The target is a GIY-YIG domain-containing protein, or possibly one domain of it, from an unclassified Candidatus Omnitrophota bacterium. An antibody Fv binds it, in the models, across two helical stretches and the neighbouring loops and strands. All structures and outcomes here come from computational prediction, with no experimental measurement.

Target sequence: MAISYLLEIENEREKYIKIGGLGRLKFKKGTYIYVGSAKRNLIHRIKRHLRKEKKYFWHIDYFLKEKQVKIKRVWKTSEEECQVAAFLSGYAETVERFGSSDCKCRGHLFYVNSQNLSSLLKRIKADEIQI

Starting Fv: VH: QVQLVESGGGVVQPGRSLRLSCAASGFPLSDYDTHWVRQAPGKGLEWVAVMWLFERVFDYVDSVKGRFTISRDNSKNTLYLQMNRLRAEDTAVYYCARIRWGIKFNSTSDDTYGKDVWGQGTTVTVSS VL: DIQMTQSPSSLSASVGDRVTITCRASQGVNDLFGWYQQKPGKAPKRLIYAADNLESGVPSRFSGSGSGTEFTLTISSVQPEDFVTYYCLQNYGSTATFGGGTKVEIK

A model of the two together, with the target as the first chain:
Amino acid sequence: MAISYLLEIENEREKYIKIGGLGRLKFKKGTYIYVGSAKRNLIHRIKRHLRKEKKYFWHIDYFLKEKQVKIKRVWKTSEEECQVAAFLSGYAETVERFGSSDCKCRGHLFYVNSQNLSSLLKRIKADEIQI
Amino acid sequence: QVQLVESGGGVVQPGRSLRLSCAASGFPLSDYDTHWVRQAPGKGLEWVAVMWLFERVFDYVDSVKGRFTISRDNSKNTLYLQMNRLRAEDTAVYYCARIRWGIKFNSTSDDTYGKDVWGQGTTVTVSS
Amino acid sequence: DIQMTQSPSSLSASVGDRVTITCRASQGVNDLFGWYQQKPGKAPKRLIYAADNLESGVPSRFSGSGSGTEFTLTISSVQPEDFVTYYCLQNYGSTATFGGGTKVEIK
């Protein structure tokens, strides 16, 4: 029933960012992948992530609020959210406890080498969503 | 504490079969890609097979395709390699391995997230 | 499949020497690449991951460099325990591939 999605996020400059209860974390410049899922209306969820004006609810909201942080592409997969997160943790840097308060995963935000993305996304059969 | 332990090696005649086992402890195999790697006497390391965590997708080196089958039993947390129609050139020490490239974000310290896990190996000898 | 060409296949060195080992990939593997050490009778041990990151507990005399298709392992001052065999590994493709190995021998 739920569809897993991946936000391909570009952070254009290094900055310390406060992420709710996780505190202030240093975010390096570069490419990040956030893994989430939606039970209903995936497109509505993606549109919410694209808005800068919104109430802070998830850890990802604090990160996406930053001016230098932009969603570049959005992907979907039929693979389960926590399995996608487990997979990415084997190939990228995991932001600990990010977006994982309600699951066993170590985190759902990853700092990735952008040159590896096409190979990794192929392995999870991810399809780009037009935004 | 994470560990992989191989078993099932032995001496067999060409054309026969063996099944290798790799028991994992400290982590679930279903969350990781797991590999078989072999090393013939006096030779280098050769990757043999992988079990991907998704859809039970697997792949093999060309020399063993059609003869070897990788499988996993999640309830026993054990990876298997079924080796059929064994040949003299299959003689090797067989390792199972969890190979990882990811680490904890902003870490410069020893961190088990990206750590490889290797078993001690099990020896297969194929001789007439 | 991605071919890994490792050179040299063997080399001789004295304690204190600088040692350089190379691997060339048949296509780009980015940073899904590492270096392994193997002592006789033991499982391989990873020294370098992501092309140039030192694994924890590995002496600082080991370093890795390179990207894409050409990678180098350097031992800045070889110690007695370093006279063993080294392998490169790529895991960018759907399969993993080891280099042929380099045996470092005492001169």

Numbering runs sequentially along each chain. Antibody residues are marked VH or VL, and unmarked residues belong to the target. Each variant is compared with the parent sequence, meaning the best design so far.

## VH 100

VH Arg100, in CDR-H3, hydrogen-bonds to Ser89, including its backbone. Should a variant with valine in place of VH Arg100 be considered a downgrade?

Yes, a large predicted downgrade, with no reliable binding pose. Valine is short and has no side-chain hydrogen-bond donor, so it probably removes an anchor.

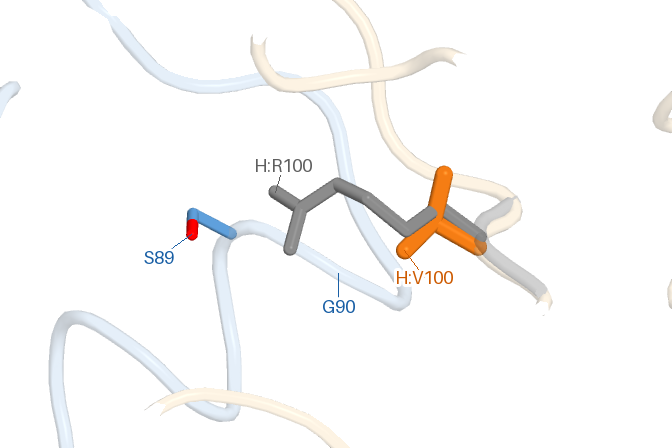
Valine in place of VH Arg100 beside Ser89 and Gly90, with the old side chain gray, the new one orange and target residues blue. The close-ups each come from a single predicted structure, whose polar contacts are dashed; only those that persist from model to model count as bonds in the text.

## VL 91

VL Asn91, in CDR-L3, hydrogen-bonds to Arg123 through its backbone. With aspartate in place of VL Asn91, does binding go down?

No, predicted binding holds steady, and the parent stays. The aspartate adds a salt bridge with Arg123 and a hydrogen bond to Tyr91. However, CDR-H3 loses bonds to Ala92 and Glu96, which may offset the gain.

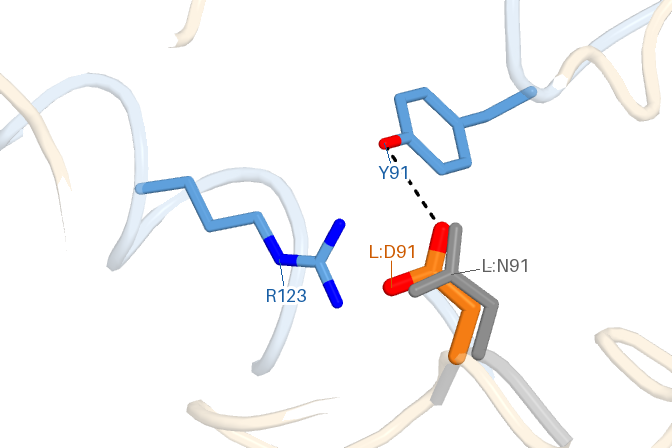
Aspartate in place of VL Asn91, with Tyr91 and Arg123.

## VH 103, VL 91 and VL 96

This variant has lysine in place of VH Ile103, aspartate in place of VL Asn91 and leucine in place of VL Ala96. The isoleucine rests on Glu93 and pairs its backbone with Ala92 and Thr94, the asparagine bonds to Arg123, and the alanine has no stable contact. Is binding enhanced?

Yes, predicted binding is greatly enhanced, and this becomes the parent. The lysine keeps the old contacts and puts a positive charge near Glu93, though no salt bridge appears. The aspartate again engages Arg123 and Tyr91, while the leucine stays off the target. Since the aspartate alone was neutral, the gain probably needs one or both of the other swaps.

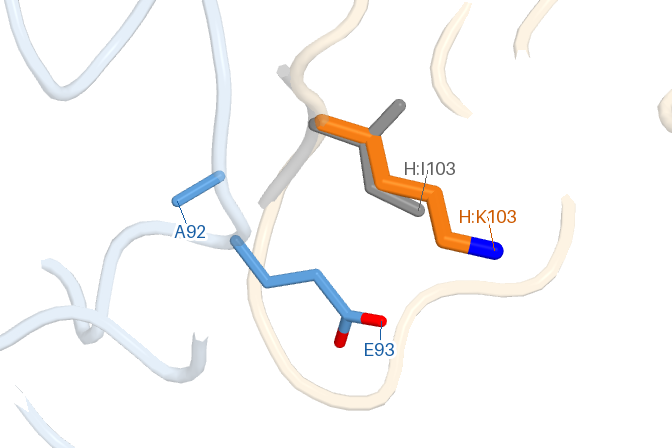
Lysine in place of VH Ile103, with Ala92 and Glu93.

## VH 56, VH 106 and VL 92

Here aspartates stand in place of VH Arg56 and VH Asn106, and phenylalanine in place of VL Tyr92. The arginine has no lasting contact, the asparagine bonds to the Lys26 backbone, and the tyrosine bonds to Gln115, Ser118, Ser119 and Arg123. Is this a downgrade?

Yes, a large one in the predictions. VH Asp56 makes no contact, VH Asp106 only grazes the target, and VL Phe92 loses the Gln115 and Ser118 bonds. Removing the amide and hydroxyl donors could explain this, but their shares cannot be separated.

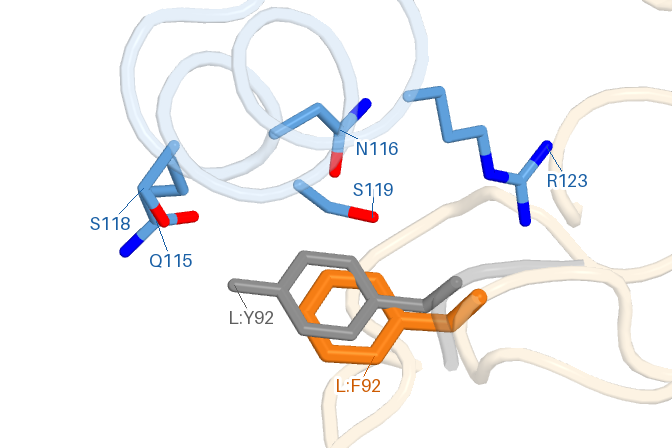
Phenylalanine in place of VL Tyr92, with Gln115, Asn116, Ser118, Ser119 and Arg123.

## VH 101, VH 105 and VL 30

VH Trp101 lies against Tyr91 and pairs its backbone with Gly90. VH Phe105 nestles among Phe27, Lys28, Tyr32, Glu93, Val95 and Tyr111, and VL Asn30 bonds to Gln115 and Asn116. With leucine, arginine and lysine in their respective places, does binding go down?

Yes, predicted binding drops sharply, and no convincing pose emerges. A charged arginine in the largely hydrophobic pocket is a plausible cause, although the other swaps also alter contact residues.

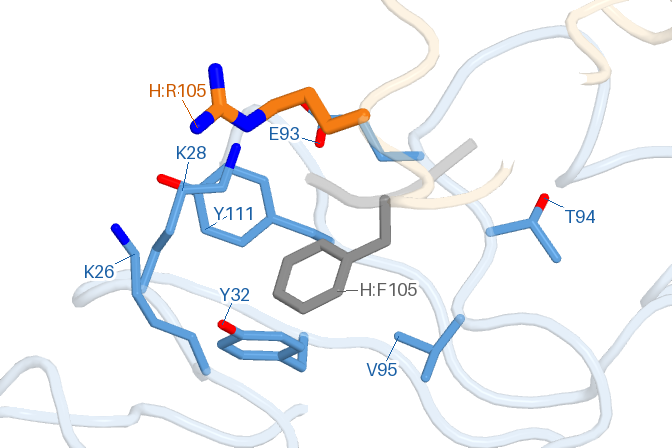
Arginine in place of VH Phe105, laid onto the parent's pose, with Lys26, Lys28, Tyr32, Glu93, Thr94, Val95 and Tyr111.

## VH 100 in the current parent

VH Arg100 still bonds to Ser89, but the parent has changed since this swap was first made. Does valine in place of VH Arg100 now enhance binding?

No, predicted binding is diminished. This time the complex holds together, with valine against Gly90, but the Ser89 bonds are gone. The improved parent seems to cushion their loss.

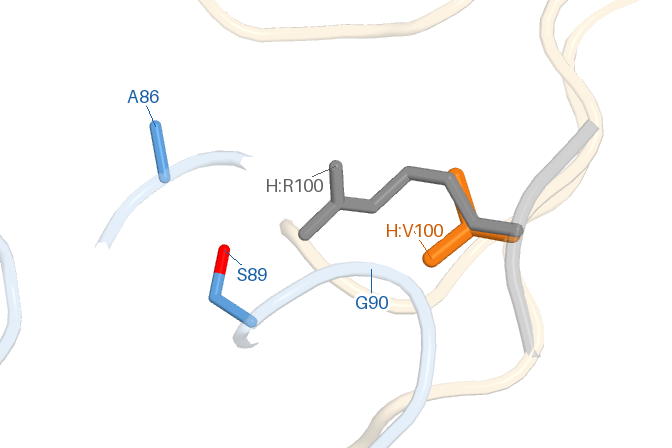
Valine in place of VH Arg100, with Ala86, Ser89 and Gly90.

## VH 113

VH Tyr113 lies against Ser89, Thr94 and Arg106 and hydrogen-bonds to Arg106. Is phenylalanine in place of VH Tyr113 a downgrade?

No, it is predicted to be a lateral move, and the parent stays. The ring keeps its packing and loses only the hydrogen bond, suggesting that the hydroxyl contributes little.

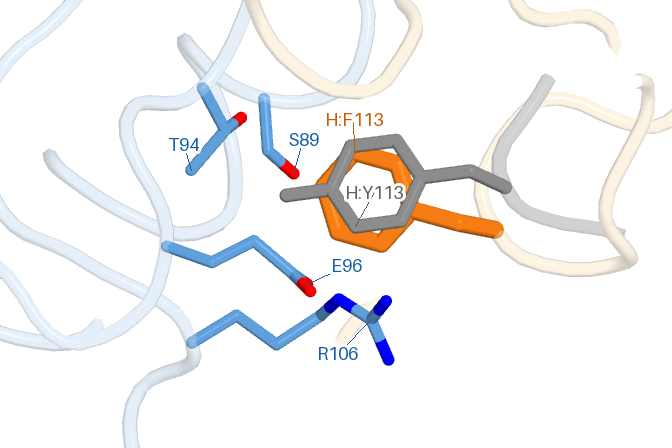
Phenylalanine in place of VH Tyr113, with Ser89, Thr94, Glu96 and Arg106.

## VH 29, VH 57 and VH 113

This variant has isoleucine in place of VH Leu29, threonine in place of VH Val57 and phenylalanine in place of VH Tyr113. The leucine has no stable contact, the valine brushes Glu79 and Lys125, and the tyrosine sits as before. Does binding go down?

No, predicted binding goes up, and all three swaps are carried forward. The threonine, similar to valine in shape but bearing a hydroxyl, hydrogen-bonds to Lys125. The isoleucine stays clear of the target, and the phenylalanine packs only against Arg106. The new bond is a plausible contributor, but it is not tested alone.

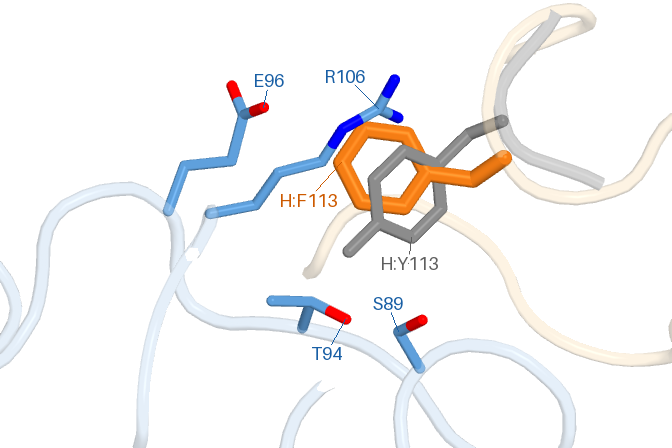
Phenylalanine in place of VH Tyr113 in the combined variant, with Ser89, Thr94, Glu96 and Arg106.

## VH 102, VH 113 and VL 30

VH Gly102 pairs its backbone with Gly90, VH Phe113 rests on Arg106, and VL Asn30 bonds to Gln115 and Asn116. Is binding enhanced with glutamine, tryptophan and valine in their respective places?

No, the models show it diminished. All three new side chains pack against the target, but VH 102 and VH Lys103 lose their backbone bonds, and valine cannot reproduce the asparagine's hydrogen bonds. The glutamine, now against Tyr91, Ala92 and Glu93, may push the loop out of position.

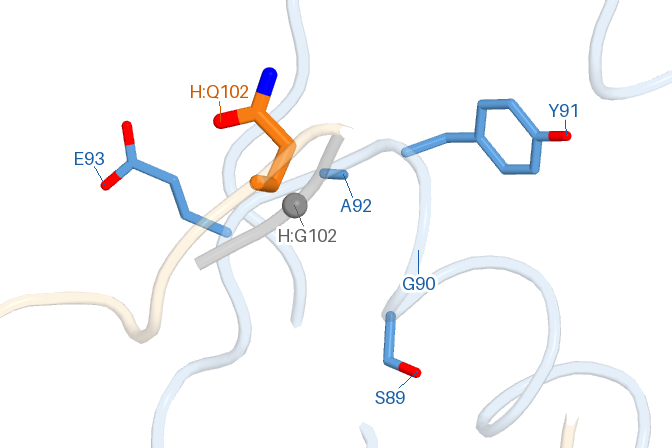
Glutamine in place of VH Gly102, with Ser89, Gly90, Tyr91, Ala92 and Glu93.

## VH 105, VL 30 and VL 92

Consider arginine in place of VH Phe105, glutamate in place of VL Asn30 and leucine in place of VL Tyr92. The old residues respectively fill the pocket by Tyr32, bond to Gln115 and Asn116, and engage Ser118, Ser119 and Arg123. Is this a downgrade?

Yes, a severe predicted downgrade, without a credible pose. Both variants with VH Arg105 behave this way, but both also put a charge at VL 30, so either position could be responsible.

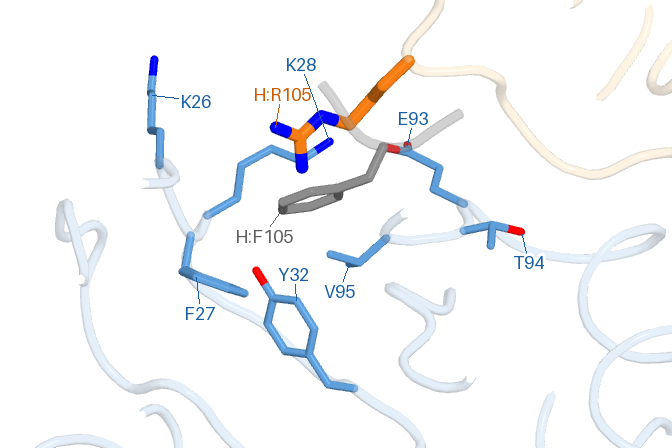
Arginine in place of VH Phe105, laid onto the parent's pose, with Lys26, Phe27, Lys28, Tyr32, Glu93, Thr94 and Val95.

## VH 32, VL 31 and VL 91

Histidines go in place of VH Tyr32 and VL Asp91, and arginine in place of VL Asp31. The tyrosine has no persistent contact, VL Asp91 engages Tyr91 and Arg123, and VL Asp31 bonds to Asn113 and Asn116. Does binding go down?

Yes, it is predicted to drop. VL Arg31 trades its old partners for Gln115, VL His91 loses the Arg123 salt bridge and the Tyr91 hydrogen bond, and VH His32 makes no contact. The short acidic side chains probably suit this polar patch better.

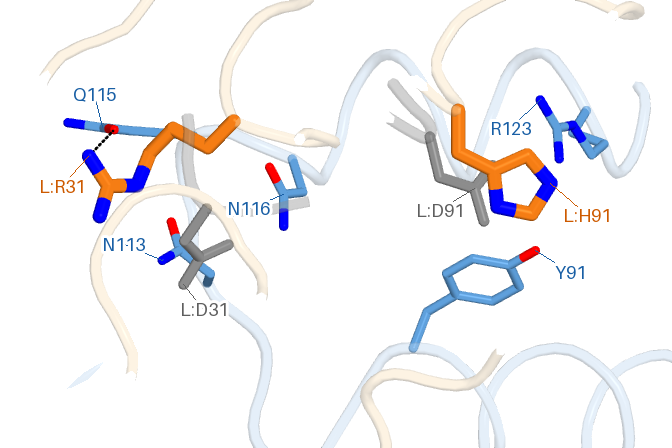
Histidine in place of VL Asp91 and arginine in place of VL Asp31, with Tyr91, Asn113, Gln115, Asn116 and Arg123.

## VH 33, VH 53 and VL 32

VH Asp33 touches Phe87, VH Leu53 covers Gln83, Ala86 and Phe87, and VL Leu32 meets Tyr91 and Asn116. Is binding enhanced with threonine, isoleucine and proline in their respective places?

No, predicted binding is essentially unaltered, and the parent stays. The isoleucine keeps the packing but loses a backbone bond to Gln83, the threonine only skims Phe87, and the proline retains just Asn116. These lost contacts appear to matter little overall.

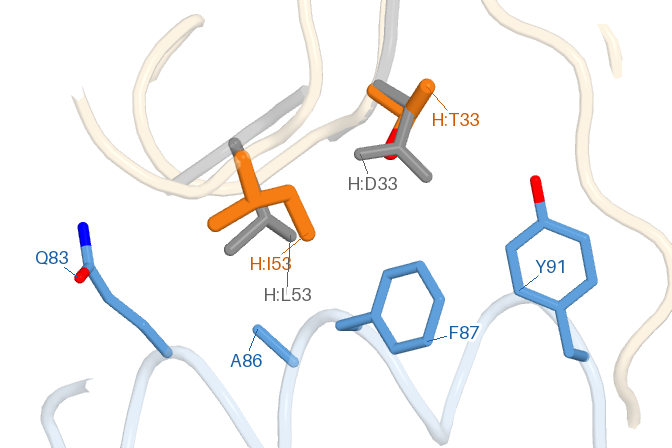
Isoleucine in place of VH Leu53 and threonine in place of VH Asp33, with Gln83, Ala86, Phe87 and Tyr91.

## VH 31

VH Asp31, in CDR-H1, lightly touches Ala86. Is threonine in place of VH Asp31 a downgrade?

No, the prediction is a lateral move, and the aspartate stays. Threonine makes the same glancing contact, so there is probably little to gain or lose.

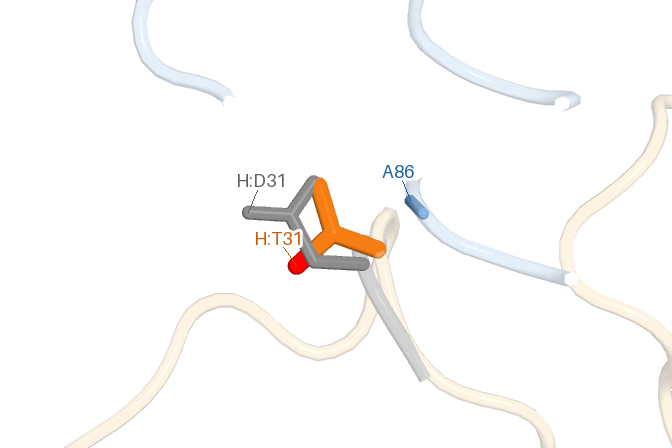
Threonine in place of VH Asp31, with Ala86.

## VH 52

VH Trp52, in CDR-H2, packs against Phe87 and Arg123. With tyrosine in place of VH Trp52, does binding go down?

Yes, modelled binding falls. Tyrosine keeps neither contact, which suggests that the broader indole ring is needed to span the two residues.

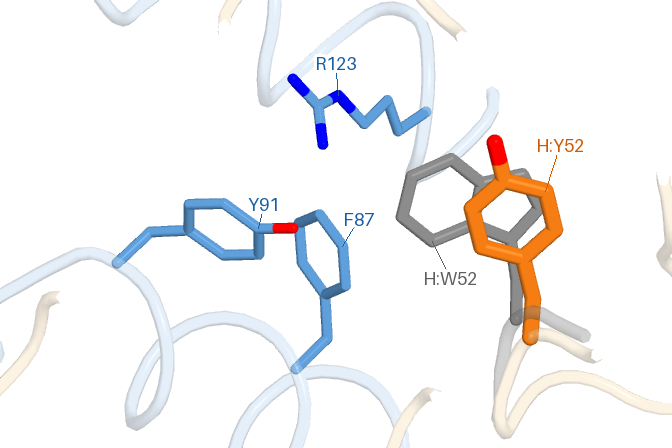
Tyrosine in place of VH Trp52, with Phe87, Tyr91 and Arg123.

## VH 114

VH Gly114, in CDR-H3, has no stable contact with the target. Is binding enhanced by tyrosine in place of VH Gly114?

Yes, predicted binding is enhanced, and the swap is kept. The tyrosine packs against Thr94 and hydrogen-bonds to Glu96. Filling this space apparently outweighs the loss of the salt bridge between VH Lys104 and Glu96.

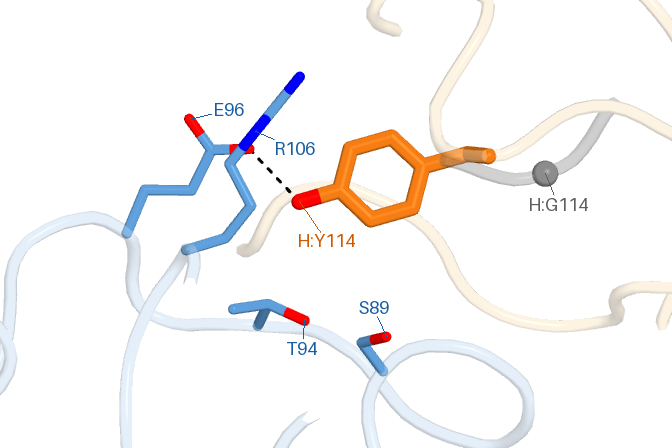
Tyrosine in place of VH Gly114, with Ser89, Thr94, Glu96 and Arg106.

## The resulting design

The best design carries VH Ile29, Thr57, Lys103, Phe113 and Tyr114, plus VL Asp91 and Leu96. It is predicted to bind far better than the starting Fv, with a confidently modelled interface.

Final Fv: VH: QVQLVESGGGVVQPGRSLRLSCAASGFPISDYDTHWVRQAPGKGLEWVAVMWLFERTFDYVDSVKGRFTISRDNSKNTLYLQMNRLRAEDTAVYYCARIRWGKKFNSTSDDTFYKDVWGQGTTVTVSS VL: DIQMTQSPSSLSASVGDRVTITCRASQGVNDLFGWYQQKPGKAPKRLIYAADNLESGVPSRFSGSGSGTEFTLTISSVQPEDFVTYYCLQDYGSTLTFGGGTKVEIK

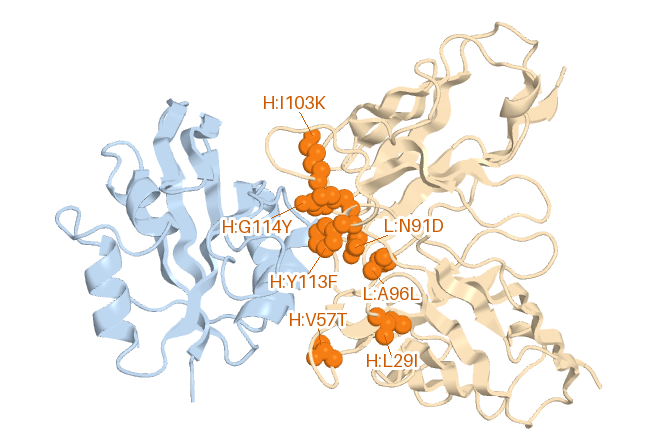
The final complex, with the target pale blue, the Fv pale orange and side chains that differ from the start as orange spheres.

## What the target wants

The predictions favor a CDR-H3 that pairs its backbone with Gly90, Ala92 and Thr94. They support arginine at VH 100 for Ser89 and tyrosine at VH 114 for Thr94 and Glu96, while either tyrosine or phenylalanine serves at VH 113. In CDR-H2, tryptophan suits VH 52, and VH Leu53 and VH Phe54 also cover Phe87.

Evidence from combined swaps is less direct. It favors tryptophan at VH 101, glycine at VH 102, lysine at VH 103, phenylalanine in the pocket at VH 105 and hydrogen-bonding side chains at VH 57 and VH 106. The surface from Asn113 to Arg123 seems to prefer polar partners: VL Asn30, VL Asp31, VL Asp91 and VL Tyr92.

The predictions argue against valine at VH 100 and tyrosine at VH 52 and, more tentatively, against bulk at VH 102, charge at VH 105 or VL 30, and removing the light chain's hydrogen-bonding groups.